Shaping a nanobody to the helical face of a Leptospira regulatory protein

A glutamate juts from one helix of this target, carrying a negative charge beside a stretch of largely nonpolar surface. The target is a predicted sensory transduction regulatory protein from Leptospira, possibly a single domain of it, and the binder is a nanobody. All structures and binding effects described here are computed, and none is measured.

Target sequence: MKDILIVEDNAIVAIHLRMFLEINGYKVVGKFAKGLEAISFIESRIPDLILMDIMLDDEINGIDIVRMIRAFTQVPVIFMSALTDQETFDQLEKLSNIKLAKKPFVEDTLLQMIQSVTNS

Starting nanobody: DVQLQESGGGLVQAGGSLRLSCAASGSILDFIYIGWWRQAPGKEREFVARIIRGGSISLADSVKGRFTISIDSAENTLALQMNRLKPEDTAVYYCFAFDDGPYWGQGTQVTVSS

The two are predicted to dock like this:
Amino acid sequence: MKDILIVEDNAIVAIHLRMFLEINGYKVVGKFAKGLEAISFIESRIPDLILMDIMLDDEINGIDIVRMIRAFTQVPVIFMSALTDQETFDQLEKLSNIKLAKKPFVEDTLLQMIQSVTNS
Amino acid sequence: DVQLQESGGGLVQAGGSLRLSCAASGSILDFIYIGWWRQAPGKEREFVARIIRGGSISLADSVKGRFTISIDSAENTLALQMNRLKPEDTAVYYCFAFDDGPYWGQGTQVTVSS
Repeated sequence: MKDILIVEDNAIVAIHLRMFLEINGYKVVGKFAKGLEAISFIESRIPDLILMDIMLDDEINGIDIVRMIRAFTQVPVIFMSALTDQETFDQLEKLSNIKLAKKPFVEDTLLQMIQSVTNS
Repeated sequence: DVQLQESGGGLVQAGGSLRLSCAASGSILDFIYIGWWRQAPGKEREFVARIIRGGSISLADSVKGRFTISIDSAENTLALQMNRLKPEDTAVYYCFAFDDGPYWGQGTQVTVSS
């Protein structure tokens, strides 16, 4: 069973993702609205996958969190965003072991993406 | 770019104390994240303590109550006060910081004899 961390500040989206993942045989080991809470979790435990909202209501965004944790882990990250401008694509291009999922999610597409990064 | 240099490591008997210092080439208060990680022989690097900009402090459970992390803004250094040291605290201690990218120091050896 693969352990998944969710970082998403919209409570309705976070609950939906948790239910979707659990129905599909994944374990949600954490669900956080704030990036600093996610950092504290990752400091003590590396999950098998992180679902990371790019836009967080926090001092640092999801991309910055991943830039920081790449100093000590290559855990796969799927970024979640409704908006994908060129600056965002340029930042993502510099990061390793990431995928981008556009909101709103197509469940089958998201599941395939999750499977592709958790089976390595 | 940013350079981090640790000092204060050494050999100490169990129950003793050491104070590590990390000097930064840029202003230490500008980092989003600054802290200490350690690596024992044959083990993965593990979290020890950090300060987030805004003052939030976190310590690993294994060191809570024994270690204290602080910034000395006058000296532009990060400090780790290590009290009641145990043999399992033996490791290379690395200063780590993040602002526009991650930065690691070279490490300082701490050896705790029984």

Residues are numbered sequentially along each chain, without an antibody numbering scheme. The glutamate is the target's Glu43, which shares a helix with Leu36, Ile39 and Ser40. A loop supplies Glu59 and Ile60, and a second helix presents Asp64, Arg67, Met68, Ala71 and Phe72. The nanobody meets these with its three CDR loops and part of its framework. Each round edits the working design, the best so far, and is judged against it. Edited positions always belong to the nanobody.

Round 1 changes isoleucine 32 to phenylalanine in CDR1, where the isoleucine rests against the target's Ile60. The edit is predicted to stabilize the complex greatly and enters the working design. Phe32 keeps Ile60 and also reaches the target's Leu36, Ile39 and Glu59, while the nanobody's Trp104 gains a hydrogen bond to the backbone of target Ala71. The broad ring probably covers nonpolar surface between helix and loop that isoleucine cannot span.

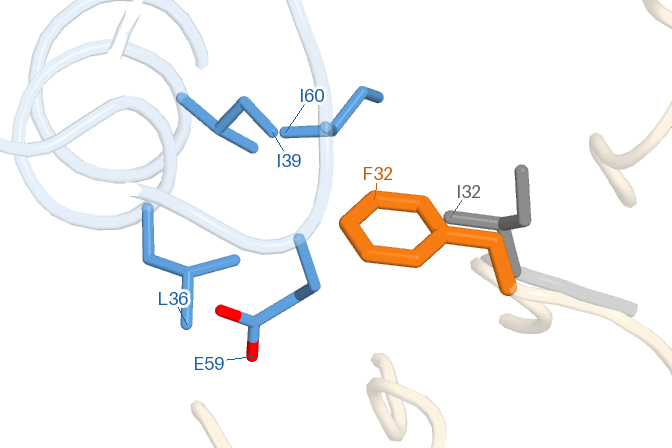
Isoleucine 32 to phenylalanine, with the old side chain gray, the new one orange, and target Leu36, Ile39, Glu59 and Ile60 blue. Here and below, any dashes link polar atoms that lie close in one sampled model; a bond that most other predictions lack is treated as absent in the text.

Round 2 changes phenylalanine 32 to alanine, at the ring lying against the target's Leu36, Ile39, Glu59 and Ile60. This is predicted to destabilize the complex severely, so Phe32 stays. Ala32 makes no lasting contact, and the nanobody also loses the Trp104 hydrogen bond and the packing of Trp37 on target Glu43. A methyl group appears much too small for this space.

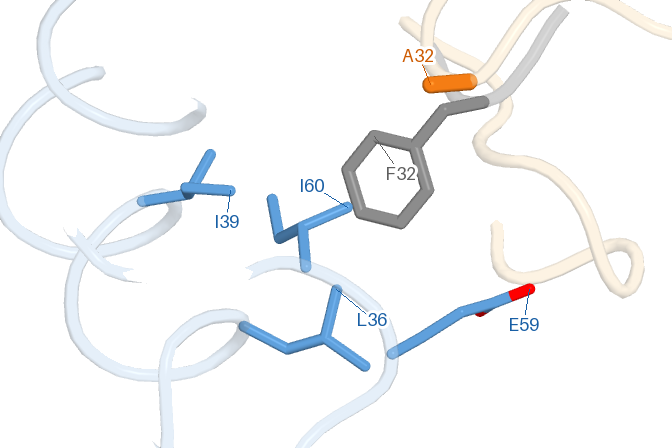
Phenylalanine 32 to alanine, beside target Leu36, Ile39, Glu59 and Ile60.

Round 3 pairs phenylalanine 32 to valine with phenylalanine 96 to isoleucine. The first ring sits between the target's helix and loop, and the second, in CDR3, lies on its Met68 and Ala71. The pair is predicted to destabilize the complex and is dropped. The nanobody shifts: Val32 only grazes target Arg67 and Met68, and Ile96 retains just Ala71. The nanobody's Tyr33 slides from Ile39 toward Ala71 and Phe72, and its Phe98 leaves Asp64 and Met68. Smaller, branched side chains may fail to hold the original alignment, though the two effects cannot be separated.

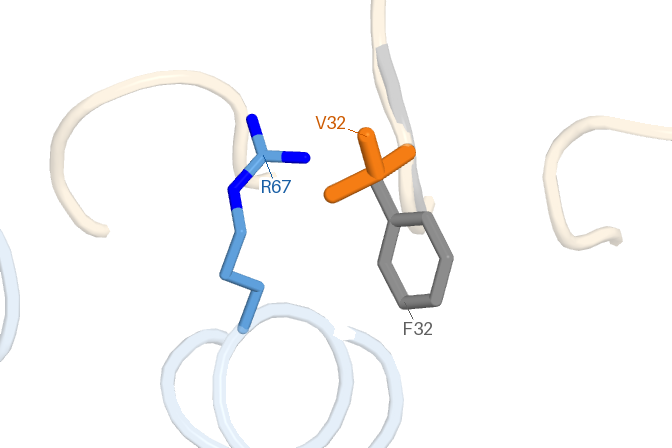
Phenylalanine 32 to valine, with target Arg67 and the old binder superposed on the new pose.

Round 4 changes phenylalanine 98 to aspartate in CDR3, where the ring lies across the target's Asp64, Arg67 and Met68. A large destabilization is predicted, and the edit is discarded. No reliable binding arrangement emerges, so new contacts cannot be read. Although aspartate could in principle pair with Arg67, it likely sacrifices the ring's packing and brings a negative charge close to Asp64.

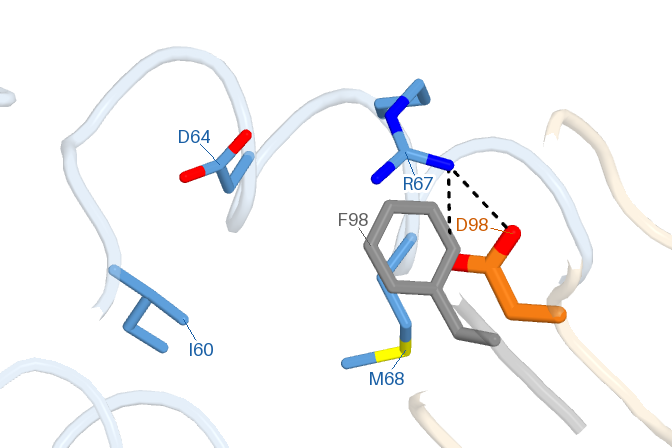
Phenylalanine 98 to aspartate, near target Ile60, Asp64, Arg67 and Met68.

Round 5 combines phenylalanine 32 to leucine with arginine 50 to lysine. Phe32 occupies the patch around target Ile39 and Ile60, while Arg50, in CDR2, hydrogen-bonds to the target's Ser40 and forms a salt bridge with Glu43. Together the edits are predicted to destabilize the complex sharply, and neither is kept. The nanobody's position becomes uncertain. Leucine lacks the flat ring and lysine lacks arginine's forked hydrogen-bonding tip, so either loss could be responsible.

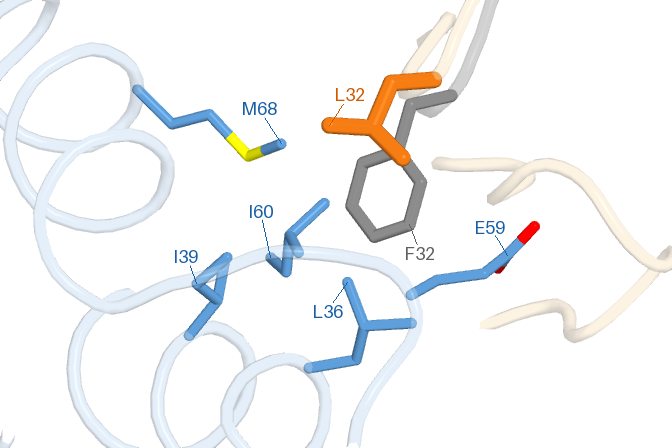
Phenylalanine 32 to leucine, with target Leu36, Ile39, Glu59, Ile60 and Met68.

Round 6 changes serine 58 to aspartate and aspartate 100 to asparagine. Ser58, in CDR2, brushes the target's Glu43, and Asp100, in CDR3, has a backbone hydrogen bond with its Arg67. The prediction is a strongly destabilized complex, so the working design stands. The variant has no dependable placement. Repulsion between Asp58 and Glu43 is a plausible cause, but this pair does not isolate it.

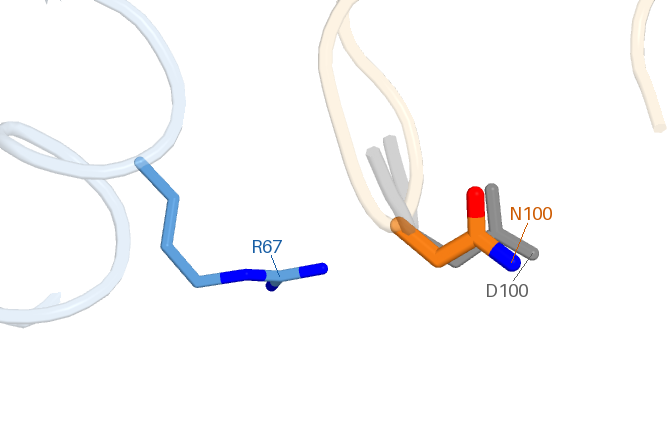
Aspartate 100 to asparagine beside target Arg67, with the variant superposed on the earlier design's pose.

Round 7 changes aspartate 100 to arginine and glycine 101 to asparagine. Asp100 makes its backbone hydrogen bond with target Arg67, which Gly101 only skims. Predicted stability is about the same, and the edits are not adopted. Both new residues touch Arg67 lightly, while the nanobody's Phe32 loses Ile39 and its Trp37 loses Glu43. That even a charge reversal is tolerated suggests that the side chain at 100 contributes little.

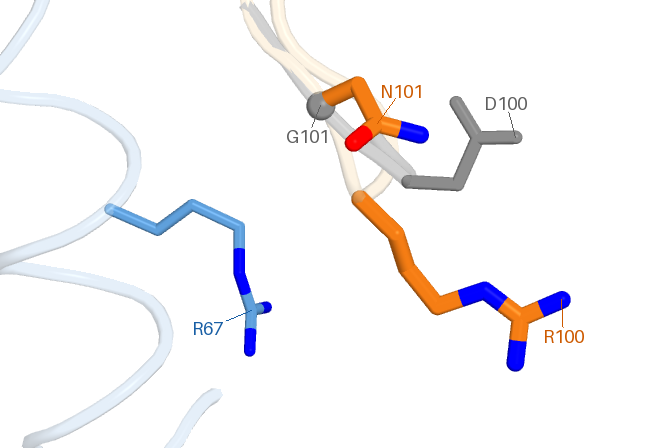
Aspartate 100 to arginine and glycine 101 to asparagine, beside target Arg67.

Round 8 joins isoleucine 52 to aspartate with phenylalanine 98 to leucine. Ile52, in CDR2, leans on the target's Leu36, and Phe98 covers its Asp64, Arg67 and Met68. The combination is predicted to destabilize the complex greatly and is set aside. No trustworthy arrangement is found. A charge against Leu36 and a smaller side chain over Met68 could each weaken nonpolar packing.

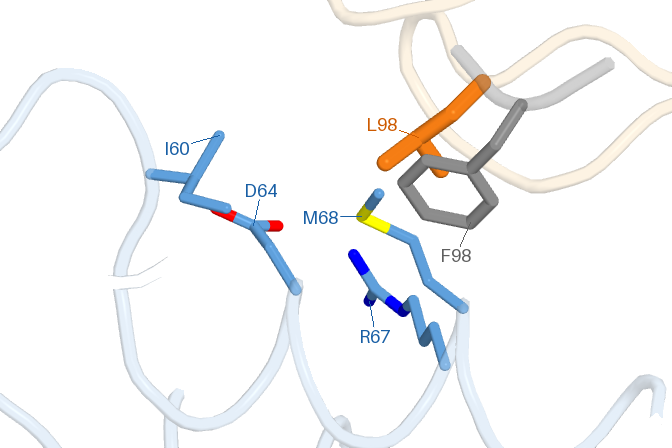
Phenylalanine 98 to leucine, near target Ile60, Asp64, Arg67 and Met68.

Round 9 changes arginine 50 to proline and phenylalanine 96 to tyrosine. Arg50 engages target Ser40 and Glu43, and Phe96 sits on Met68 and Ala71. These edits are predicted to destabilize the complex severely and are dropped. Without a well-defined placement, the reasons come from chemistry alone. Proline cannot form the salt bridge and may distort its strand, while tyrosine may press a hydroxyl into nonpolar surroundings.

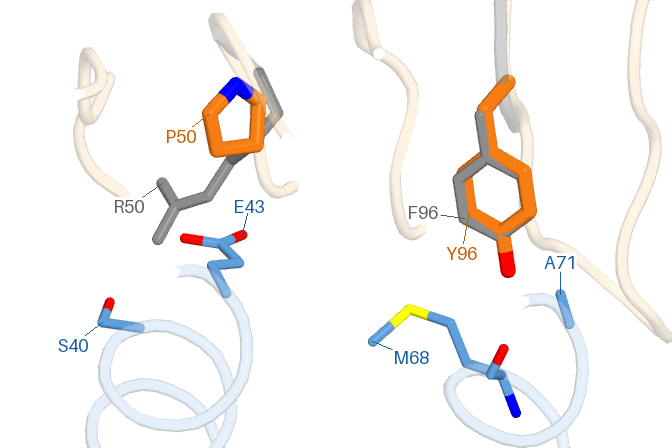
Arginine 50 to proline and phenylalanine 96 to tyrosine, with target Ser40, Glu43, Met68 and Ala71 and the variant superposed on the earlier design's pose.

Round 10 changes tyrosine 33 to phenylalanine and phenylalanine 98 to tyrosine. Tyr33, in CDR1, lies against the target's Ile39, Glu43 and Met68 and hydrogen-bonds to Glu43, while Phe98 rests on Asp64, Arg67 and Met68. Again a large destabilization is predicted, and both original residues stay. The nanobody has no clear position on the target. Removing one hydroxyl forfeits the bond to Glu43, and adding the other may crowd the second helix, but their shares are unknown.

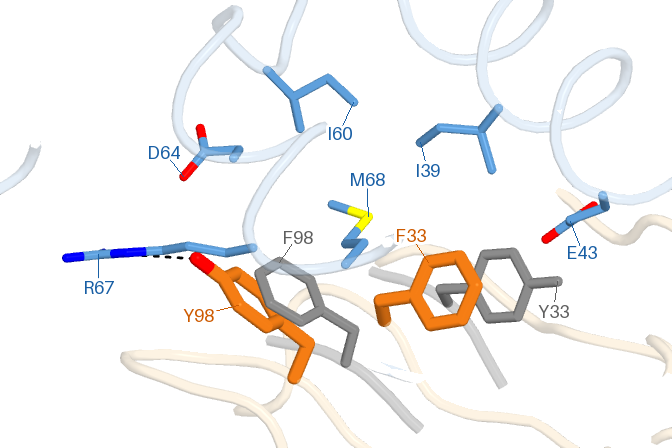
Tyrosine 33 to phenylalanine and phenylalanine 98 to tyrosine, with target Ile39, Glu43, Ile60, Asp64, Arg67 and Met68.

Round 11 changes serine 58 to arginine and proline 102 to asparagine. Ser58 lightly touches target Glu43, and Pro102, in CDR3, rests on Ala71. The pair is predicted to stabilize the complex, and both edits join the working design. Arg58 forms a salt bridge with Glu43, lies against Ser40 and hydrogen-bonds to its backbone. Asn102 hydrogen-bonds to the backbone of target Arg67 and contacts Met68 and Ala71. These gains apparently outweigh the loss of Phe32's contact with Leu36 and of the Trp104 hydrogen bond, although neither edit can be credited alone. A favorable positive charge at 58 would also fit the result with aspartate in round 6.

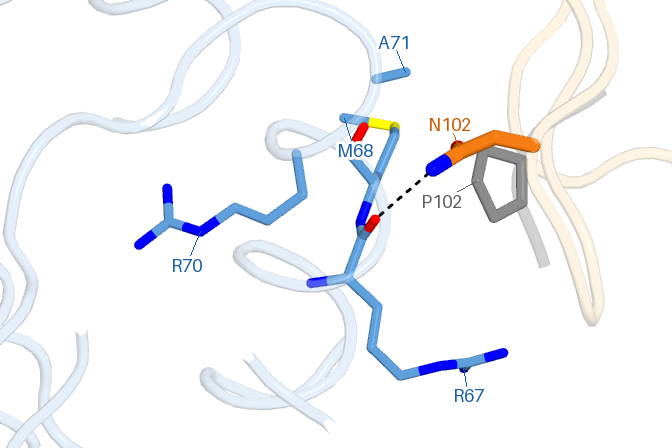
Proline 102 to asparagine, with target Arg67, Met68, Arg70 and Ala71.

Round 12 makes two CDR2 edits, arginine 53 to leucine and serine 56 to isoleucine. Arg53, salt-bridged to target Glu59 in the starting design, now only grazes it, and Ser56 has no lasting contact. The complex is predicted to be about as stable as before, so neither is retained. Leu53 settles against Glu59 and Ile56 brushes target Leu36. These contacts are probably too peripheral to matter much.

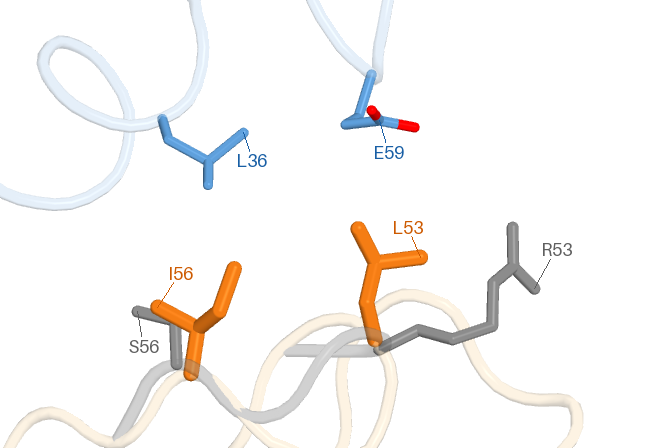
Arginine 53 to leucine and serine 56 to isoleucine, near target Leu36 and Glu59.

Round 13 changes glycine 54 to alanine and aspartate 100 to glycine. Gly54, in CDR2, has no regular partner, and Asp100 has the backbone hydrogen bond with target Arg67. Predicted stability hardly moves, and the working design stands. Ala54 skims the target's Glu59 and Gly100 skims Arg67, suggesting that both positions lie at a tolerant edge of the interface.

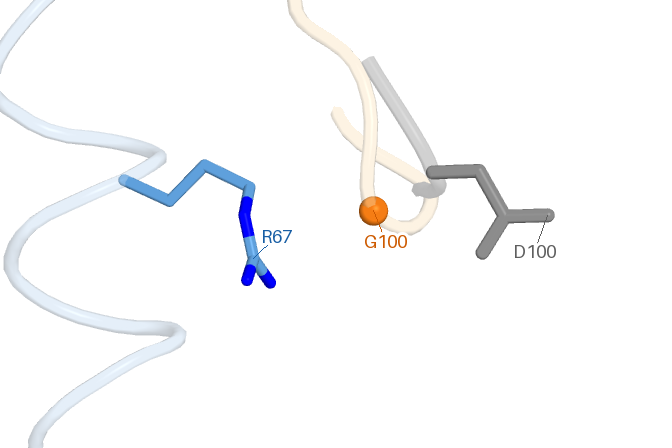
Aspartate 100 to glycine, beside target Arg67.

Round 14 changes glycine 101 to asparagine alone, where the glycine just reaches target Arg67. The edit is predicted to leave stability essentially unchanged and is not kept. Asn101 finds no steady partner, and the neighboring Asp100 loses its backbone hydrogen bond. That bond therefore seems dispensable.

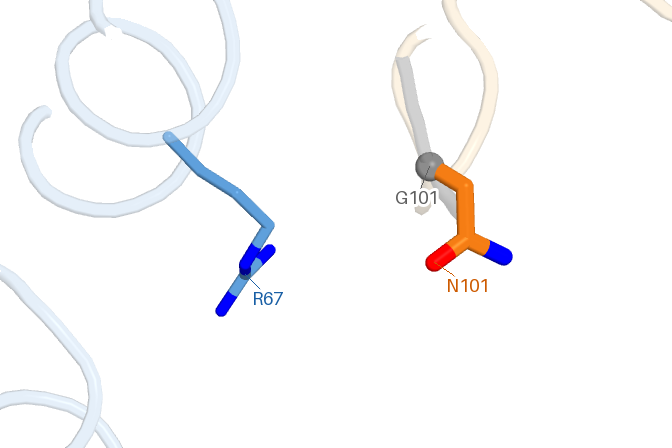
Glycine 101 to asparagine, beside target Arg67.

Round 15 pairs isoleucine 52 to leucine with phenylalanine 96 to serine. Ile52 contacts the target's Leu36, and Phe96 its Met68 and Ala71. The edits are predicted to destabilize the complex greatly and are discarded. Leu52 now meets Met68, and Ser96 hydrogen-bonds to the backbone of Ala71. The nanobody's Tyr33 and Trp104 gain contact with target Phe72, but Phe32 and Tyr33 leave Ile39, and Arg50 loses its bond to Ser40. The drift resembles that of round 3, which also removes the ring at 96, hinting that this ring helps align the interface.

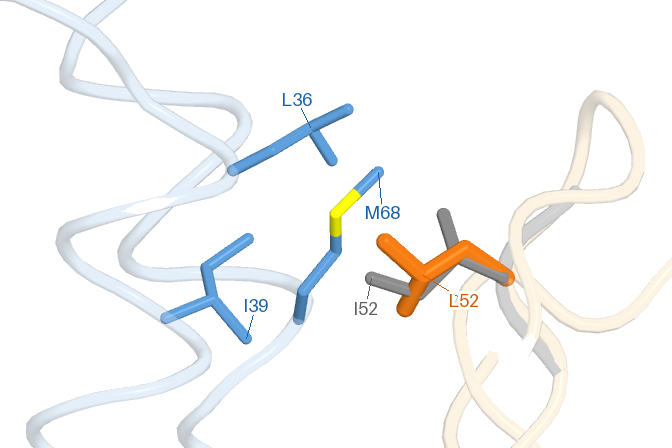
Isoleucine 52 to leucine, with target Leu36, Ile39 and Met68 and the old binder superposed on the new pose.

Round 16 changes aspartate 100 to glycine alone, at the backbone hydrogen bond with target Arg67. No appreciable change in stability is predicted, and Asp100 stays. Gly100 makes only glancing contact with Arg67, supporting the inference that neither the acidic side chain nor the bond is needed.

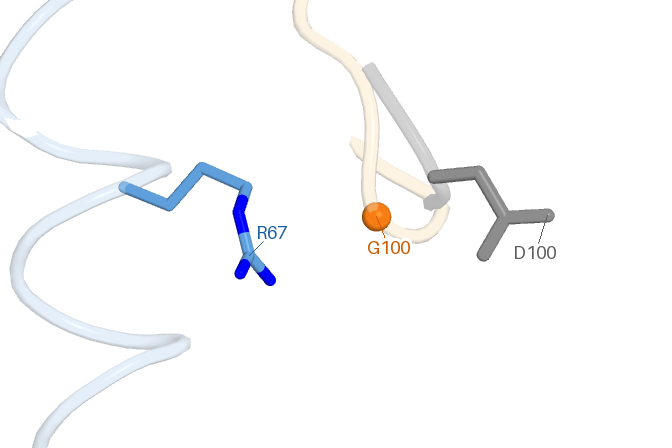
Aspartate 100 to glycine, shown with target Arg67.

The best design overall is that of round 11, carrying isoleucine 32 to phenylalanine, serine 58 to arginine and proline 102 to asparagine. Its interface is modelled with confidence, and it is predicted to form a far more stable complex than the starting nanobody.

Final nanobody: DVQLQESGGGLVQAGGSLRLSCAASGSILDFFYIGWWRQAPGKEREFVARIIRGGSIRLADSVKGRFTISIDSAENTLALQMNRLKPEDTAVYYCFAFDDGNYWGQGTQVTVSS

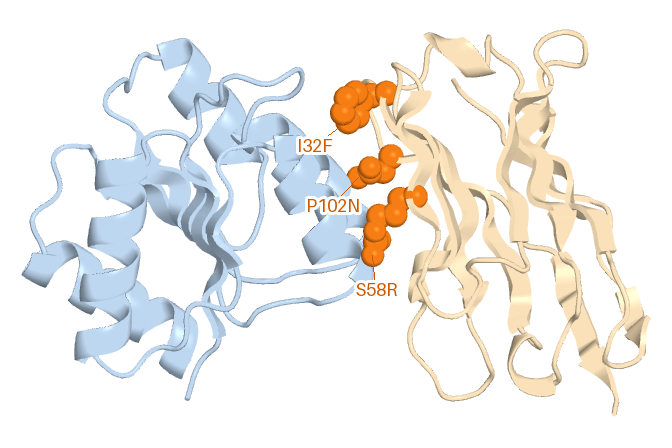
The whole final complex, with the target pale blue, the nanobody pale orange, and side chains that differ from the start as orange spheres.

Against this target, the predictions favor aromatic packing flanked by well-placed polar groups. The clearest preferences are for phenylalanine at nanobody position 32, over target Ile39 and Ile60, and for keeping Phe98 over Asp64, Arg67 and Met68. Paired edits also suggest retaining Phe96 on Met68 and Ala71, and Ile52 on Leu36. The target's Glu43 is best served by hydrogen-bond donors and positive charge, here Tyr33, Arg50 and Arg58, while Asn102 offers a donor to the backbone of Arg67. The nanobody's framework residues Trp37, Phe47 and Trp104 complete the contact surface.

Positions 53, 54, 56, 100 and 101 accept several changes without predicted gain. The predictions argue against shrinking the central rings or putting an acid at 98 and, less certainly, against placing an acid near Glu43 or Leu36 or removing the groups that bond to Glu43.